# Nanobody substitutions against an addiction module killer protein

The target was the addiction module killer protein from Bacteroidota.

Target sequence: MLVKFNNDYLEKLYEGKTVKGKPRYSEQVIKKFVQKVTILKNVENSIALYQFRGLNFEELKGDKKGVYSIRIDLSYRLEFRLQNDMITLTEIVTIDDMTHHYQ

Starting nanobody, numbered sequentially along the chain: EVQLLESGGGEVQPGGSLRLSCAASGFTFDIFPMSWYRQAPGKQREWVSTILDDGDTAYAESVKGRFTISRDNAKNTLYLQMSSLRAEDTAVYYCAAAALTSLSDLFSPNPVKSYWGQGTLVTVKP

All structures and binding effects described here were predicted by computation, not measured in a laboratory.

## CDR2 near target F52

The first mutant, D56→V, gave a large predicted loss against the starting design, which served as the initial template. Binder D56 had rested against target F52 and R53 and hydrogen-bonded to the backbone of R53 and G54. With valine, the nanobody could not be placed reliably on the target. A valine side chain cannot accept hydrogen bonds, so the substitution probably removed a polar anchor.

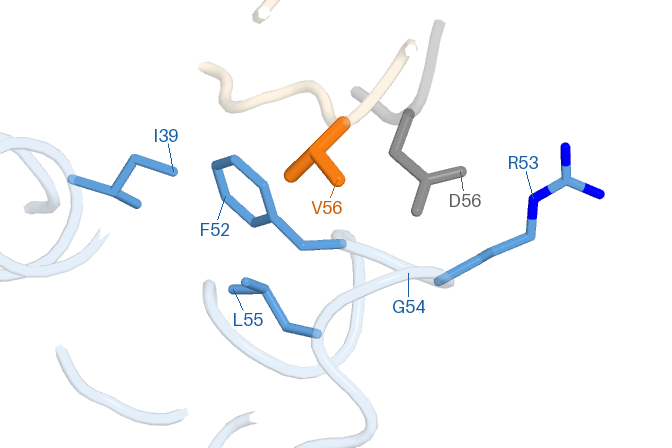
D56→V, with the old side chain in gray, the new one in orange, and target I39, F52, R53, G54 and L55 in blue. The close-ups each come from a single predicted structure, whose polar contacts are dashed; the text goes by what most predictions agree on, which may be fewer bonds.

L52→I left predicted binding essentially unchanged, and leucine was retained. Both isomers touched target I39 and F52, suggesting that this hydrophobic patch accepted either shape. Some contacts elsewhere disappeared without evident cost, including the hydrogen bond from binder Y37 to target N42.

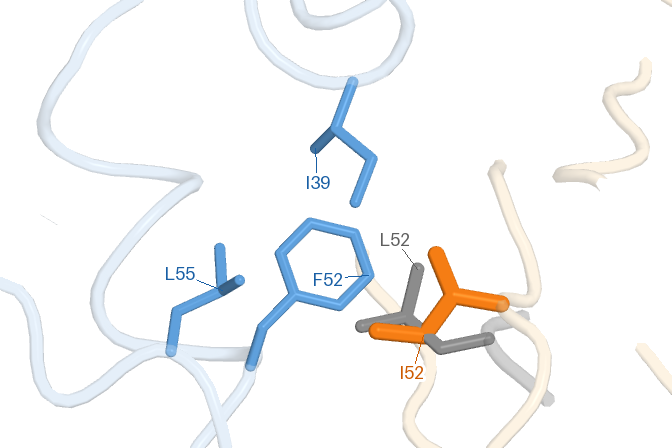
L52→I beside target I39, F52 and L55.

## CDR3 and the neighboring loops

A large predicted gain came from T101→R in CDR3. Threonine had made no lasting contact, whereas arginine hydrogen-bonded to the backbone of target L13 and Y14, probably because its long side chain could reach carbonyls at the end of that helix. Elsewhere, binder E61 added a backbone hydrogen bond to target E44, while binder F32 and A98 lost their packing. This mutant became the template.

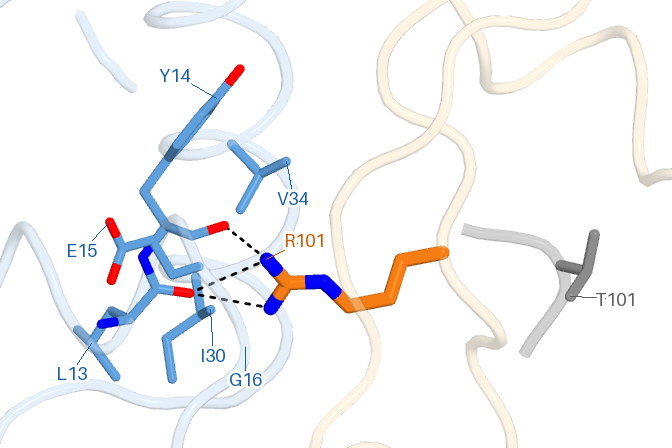
T101→R near target L13, Y14, E15 and G16, with the old binder superposed on the new pose.

A58→L + V112→I produced a large predicted loss. In the template, A58 of CDR2 lay against target Q51 and F52, and V112 of CDR3 against target Y14 and V34. The mutant had no dependable binding geometry. Both substitutions added bulk, making crowding plausible, but this pair alone could not show which site was responsible.

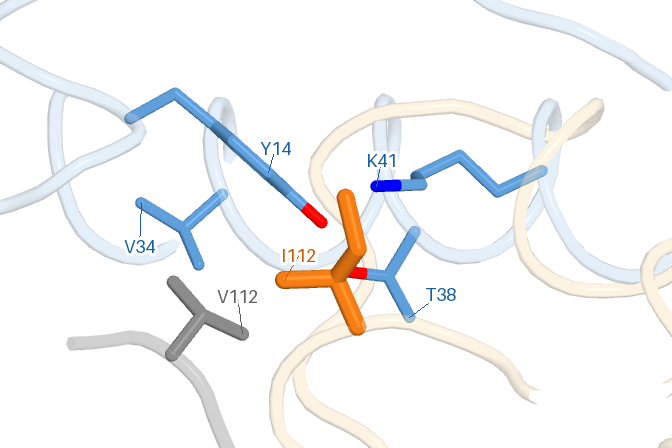
V112→I near target Y14, V34 and T38, with the mutant superposed on the template's pose.

A99→G in CDR3 was neutral in the predictions and was not kept. Alanine had packed against target V34, Q35 and T38; glycine instead made a backbone hydrogen bond to T38. Target N42 also exchanged its hydrogen-bond partner, from binder Y37 to S35. The new interactions may have offset the missing methyl group.

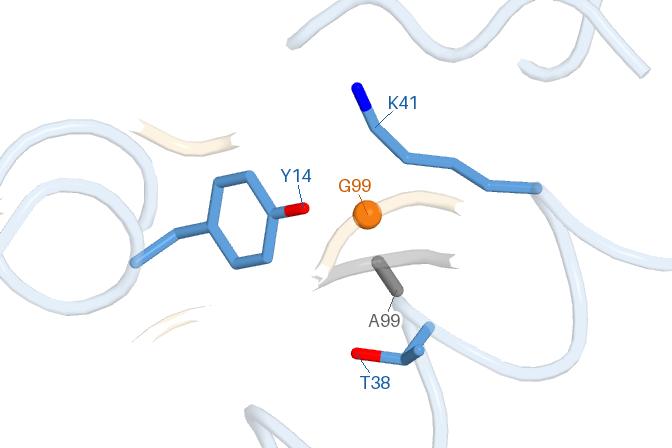
A99→G near target Y14, T38 and K41, with the old binder superposed on the new pose.

For P33→D + D56→A, the result was a large predicted loss. P33 of CDR1 had touched target Q35, and binder D56 had held the target backbone at R53 and G54. No trustworthy complex emerged for the mutant. Alanine could not supply aspartate's hydrogen bonds, but the new charge at position 33 might also have contributed.

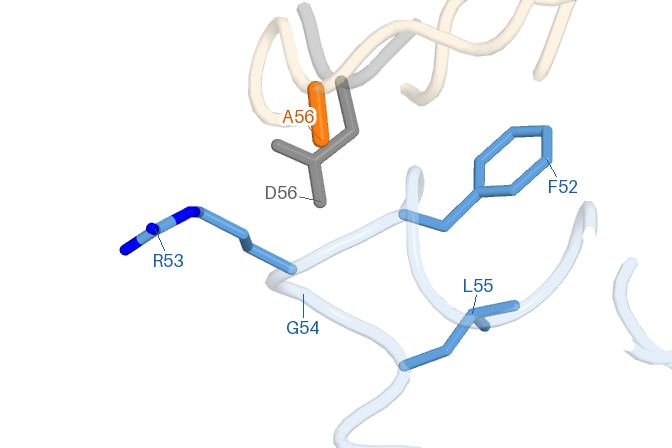
D56→A beside target F52, R53, G54 and L55.

## Along the target helix from E27 to N42

L103→D + L106→V, both in CDR3, brought a predicted gain. Binder L103 had leaned on target K31, while aspartate only grazed E27 and K31. At position 106, leucine had contacted target E27, and valine met E27, I30 and K31. Binder F107 also gained target P23, although R101 lost its bond to target Y14 and D56 its packing against target R53. The smaller valine may have seated the loop better, or aspartate may have suited a largely exposed position; their effects were not separated. Both substitutions entered the template.

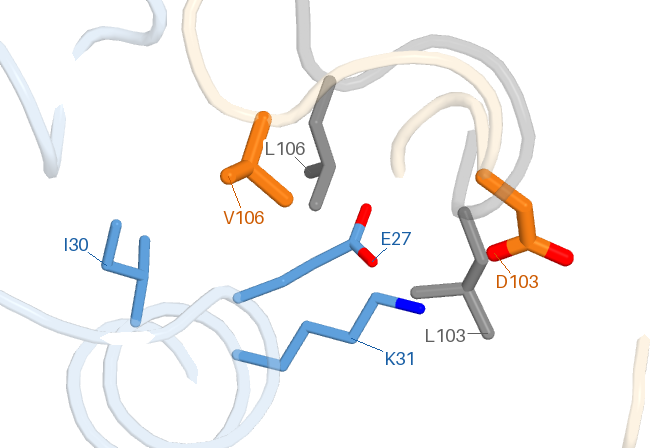
L103→D + L106→V beside target E27, I30 and K31.

P33→M led to a predicted loss. Proline had contacted target Q35, whereas methionine lay against N42. Binder I31 lost its backbone hydrogen bond to target Q35, and framework residues Y37 and W47 stopped packing against target N42. Proline's rigid ring may have supported the shape of CDR1, or the longer methionine may have displaced its neighbors.

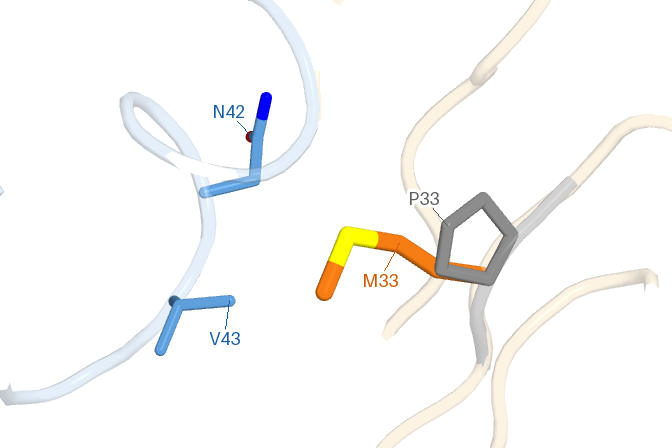
P33→M near target N42 and V43, with the old binder superposed on the new pose.

Neither a gain nor a loss was predicted for V112→L, so valine stayed. Leucine preserved the contacts with target Y14 and V34, suggesting room for a slightly larger hydrophobic group. Binder A99 lost its hold on target V34 and Q35, while binder D56 regained its packing against target R53.

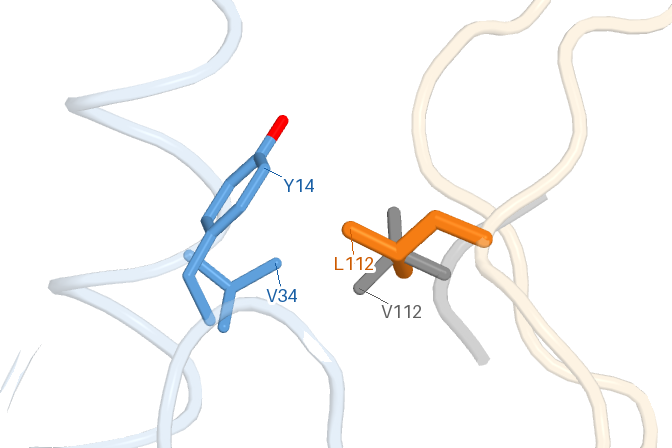
V112→L beside target Y14 and V34.

## CDR2 and target Q51 to G54

D56→S + A58→I caused a large predicted loss. In the template, both binder residues touched target F52, with D56 also bonded to the backbone of R53 and G54, and A58 resting on Q51. The mutant found no convincing placement. Serine may have been too short to replace aspartate, isoleucine too bulky to replace alanine, or both.

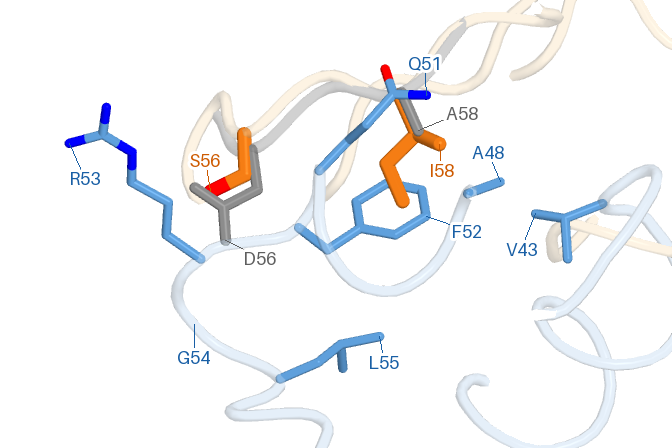
D56→S + A58→I near target Q51, F52, R53 and G54, superposed on the template's pose.

With A58→Q, the predicted loss was also large. Alanine's contacts with target Q51 and F52 gave way to an uncertain complex, so glutamine's contacts could not be read. Since neighboring binder Y59 made a backbone hydrogen bond to target Q51 in the template, the chains probably ran too close here for a long side chain.

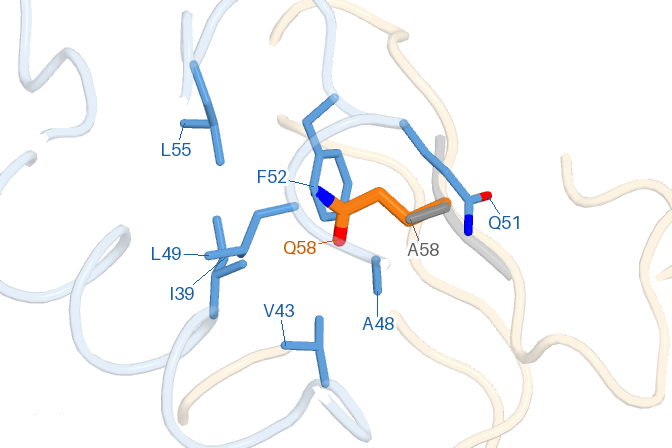
A58→Q near target V43, A48, Q51 and F52, superposed on the template's pose.

A58→L on its own gave a large predicted loss. No reliable arrangement replaced alanine's fit against target Q51 and F52. Leucine was therefore damaging even without V112→I, its earlier companion. Because polar glutamine and nonpolar leucine fared alike, size was a likelier cause than polarity.

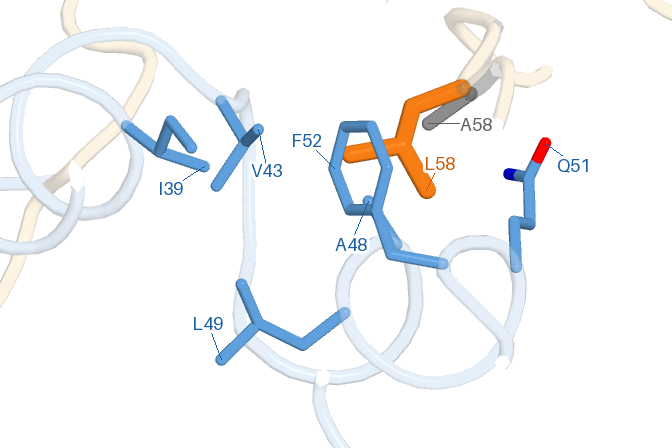
A58→L near target V43, A48, Q51 and F52, superposed on the template's pose.

A large predicted loss followed D56→L. Aspartate had combined packing against target F52 with hydrogen bonds to the R53 and G54 backbone, and the leucine mutant could not be positioned with confidence. Leucine resembles aspartate in its branching but lacks the oxygens, which suggested that filling the space was insufficient.

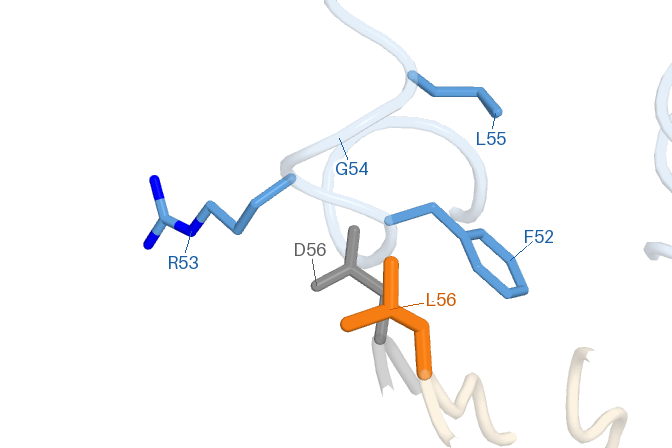
D56→L beside target F52, R53, G54 and L55.

D56→N + R101→Y resulted in a large predicted loss. Asparagine still touched target F52 but made no bonds to the R53 and G54 backbone, perhaps because it lacks aspartate's charge and trades an acceptor oxygen for a donor group. Tyrosine lost arginine's bond to the target L13 backbone and only brushed Q35. Both polar anchors vanished together, so the loss could not be assigned to either alone.

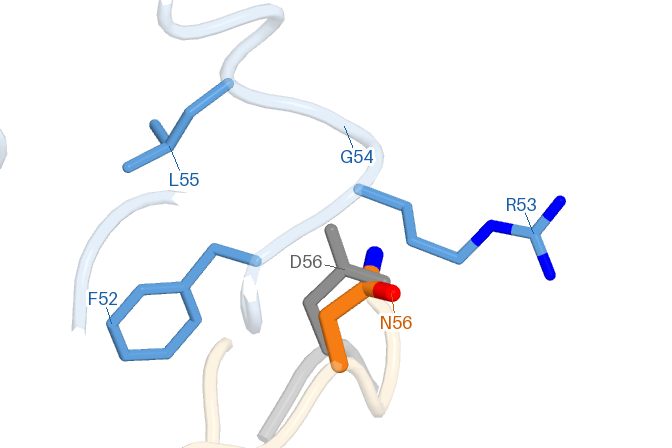
D56→N beside target F52, R53, G54 and L55.

## The target surface from P23 to K32

V106→Y made no appreciable difference to predicted binding and was not carried forward. Tyrosine kept valine's contacts with target E27 and I30 but not K31, and binder D56 again lay against target R53. Tolerance of so large a ring suggested that position 106 had open space beside it.

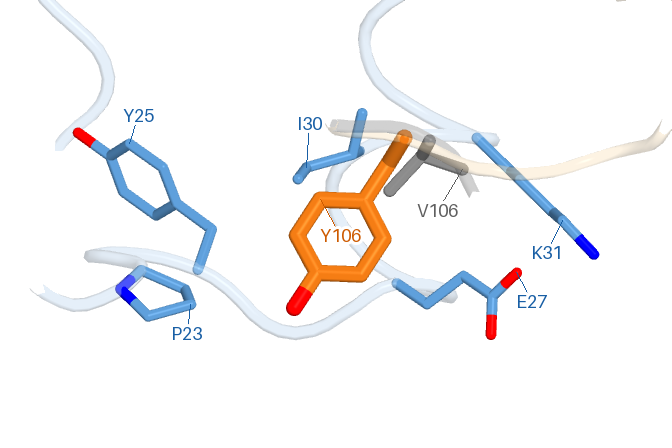
V106→Y near target P23, Y25, E27, I30 and K31.

The pair D53→N + F107→S showed a large predicted loss. D53 of CDR2 had formed a salt bridge with target K32, whereas neutral asparagine held no steady contact. F107 of CDR3 had covered target P23 and I30; serine instead made a backbone hydrogen bond to target T18. Binder A99 also lost contact with target V34 and Q35. Removing the charge pair, the aromatic packing or both could have explained the result.

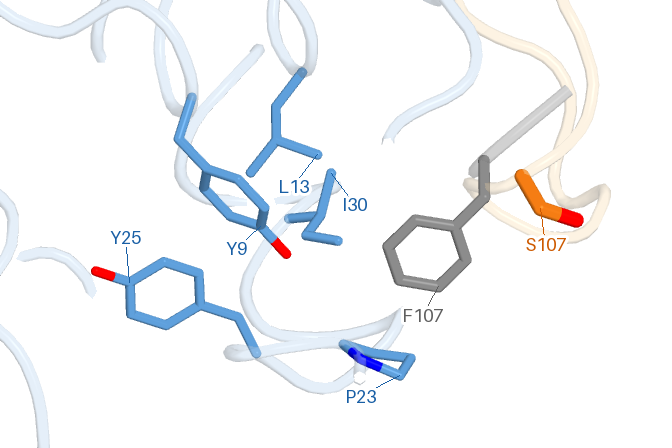
F107→S near target Y9, L13, P23, Y25 and I30.

## The interface as a whole

The best design carried T101→R + L103→D + L106→V. It showed a large predicted gain over the start, with a confidently modelled interface.

Its sequence was: EVQLLESGGGEVQPGGSLRLSCAASGFTFDIFPMSWYRQAPGKQREWVSTILDDGDTAYAESVKGRFTISRDNAKNTLYLQMSSLRAEDTAVYYCAAAALRSDSDVFSPNPVKSYWGQGTLVTVKP

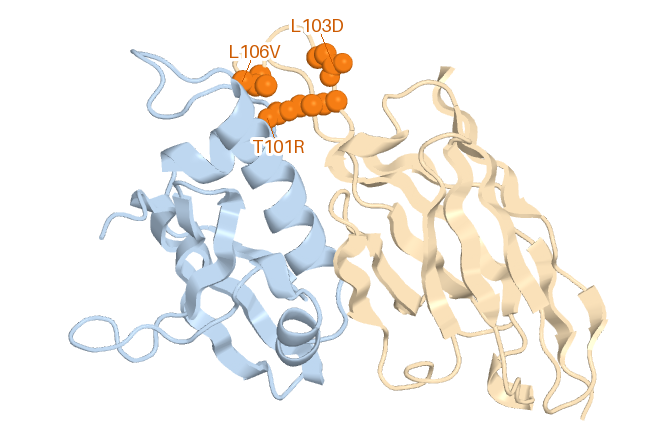
The whole final complex, with the target in pale blue, the binder in pale orange, and side chains differing from the start as orange spheres.

The predictions favored a closely fitted CDR2 around target Q51 to G54: aspartate at binder position 56 to accept backbone hydrogen bonds, a small alanine at 58, and leucine or isoleucine at 52 against target I39 and F52. Beside these, framework Y37 and W47 met target N42, and proline was preferred to methionine at binder position 33.

In CDR3, the predictions favored arginine at 101, reaching the target backbone at L13, and D103 with V106 as a pair. Binder position 106 also tolerated tyrosine, 112 took valine or leucine, and 99 took alanine or glycine. The acidic D53 opposite target K32 and the aromatic F107 against target P23 and I30 appeared worth preserving, although they were only changed together.

The clearest things to avoid for predicted binding were added bulk at binder position 58 and removal of the carboxylate at 56: every mutant with either change suffered a large predicted loss.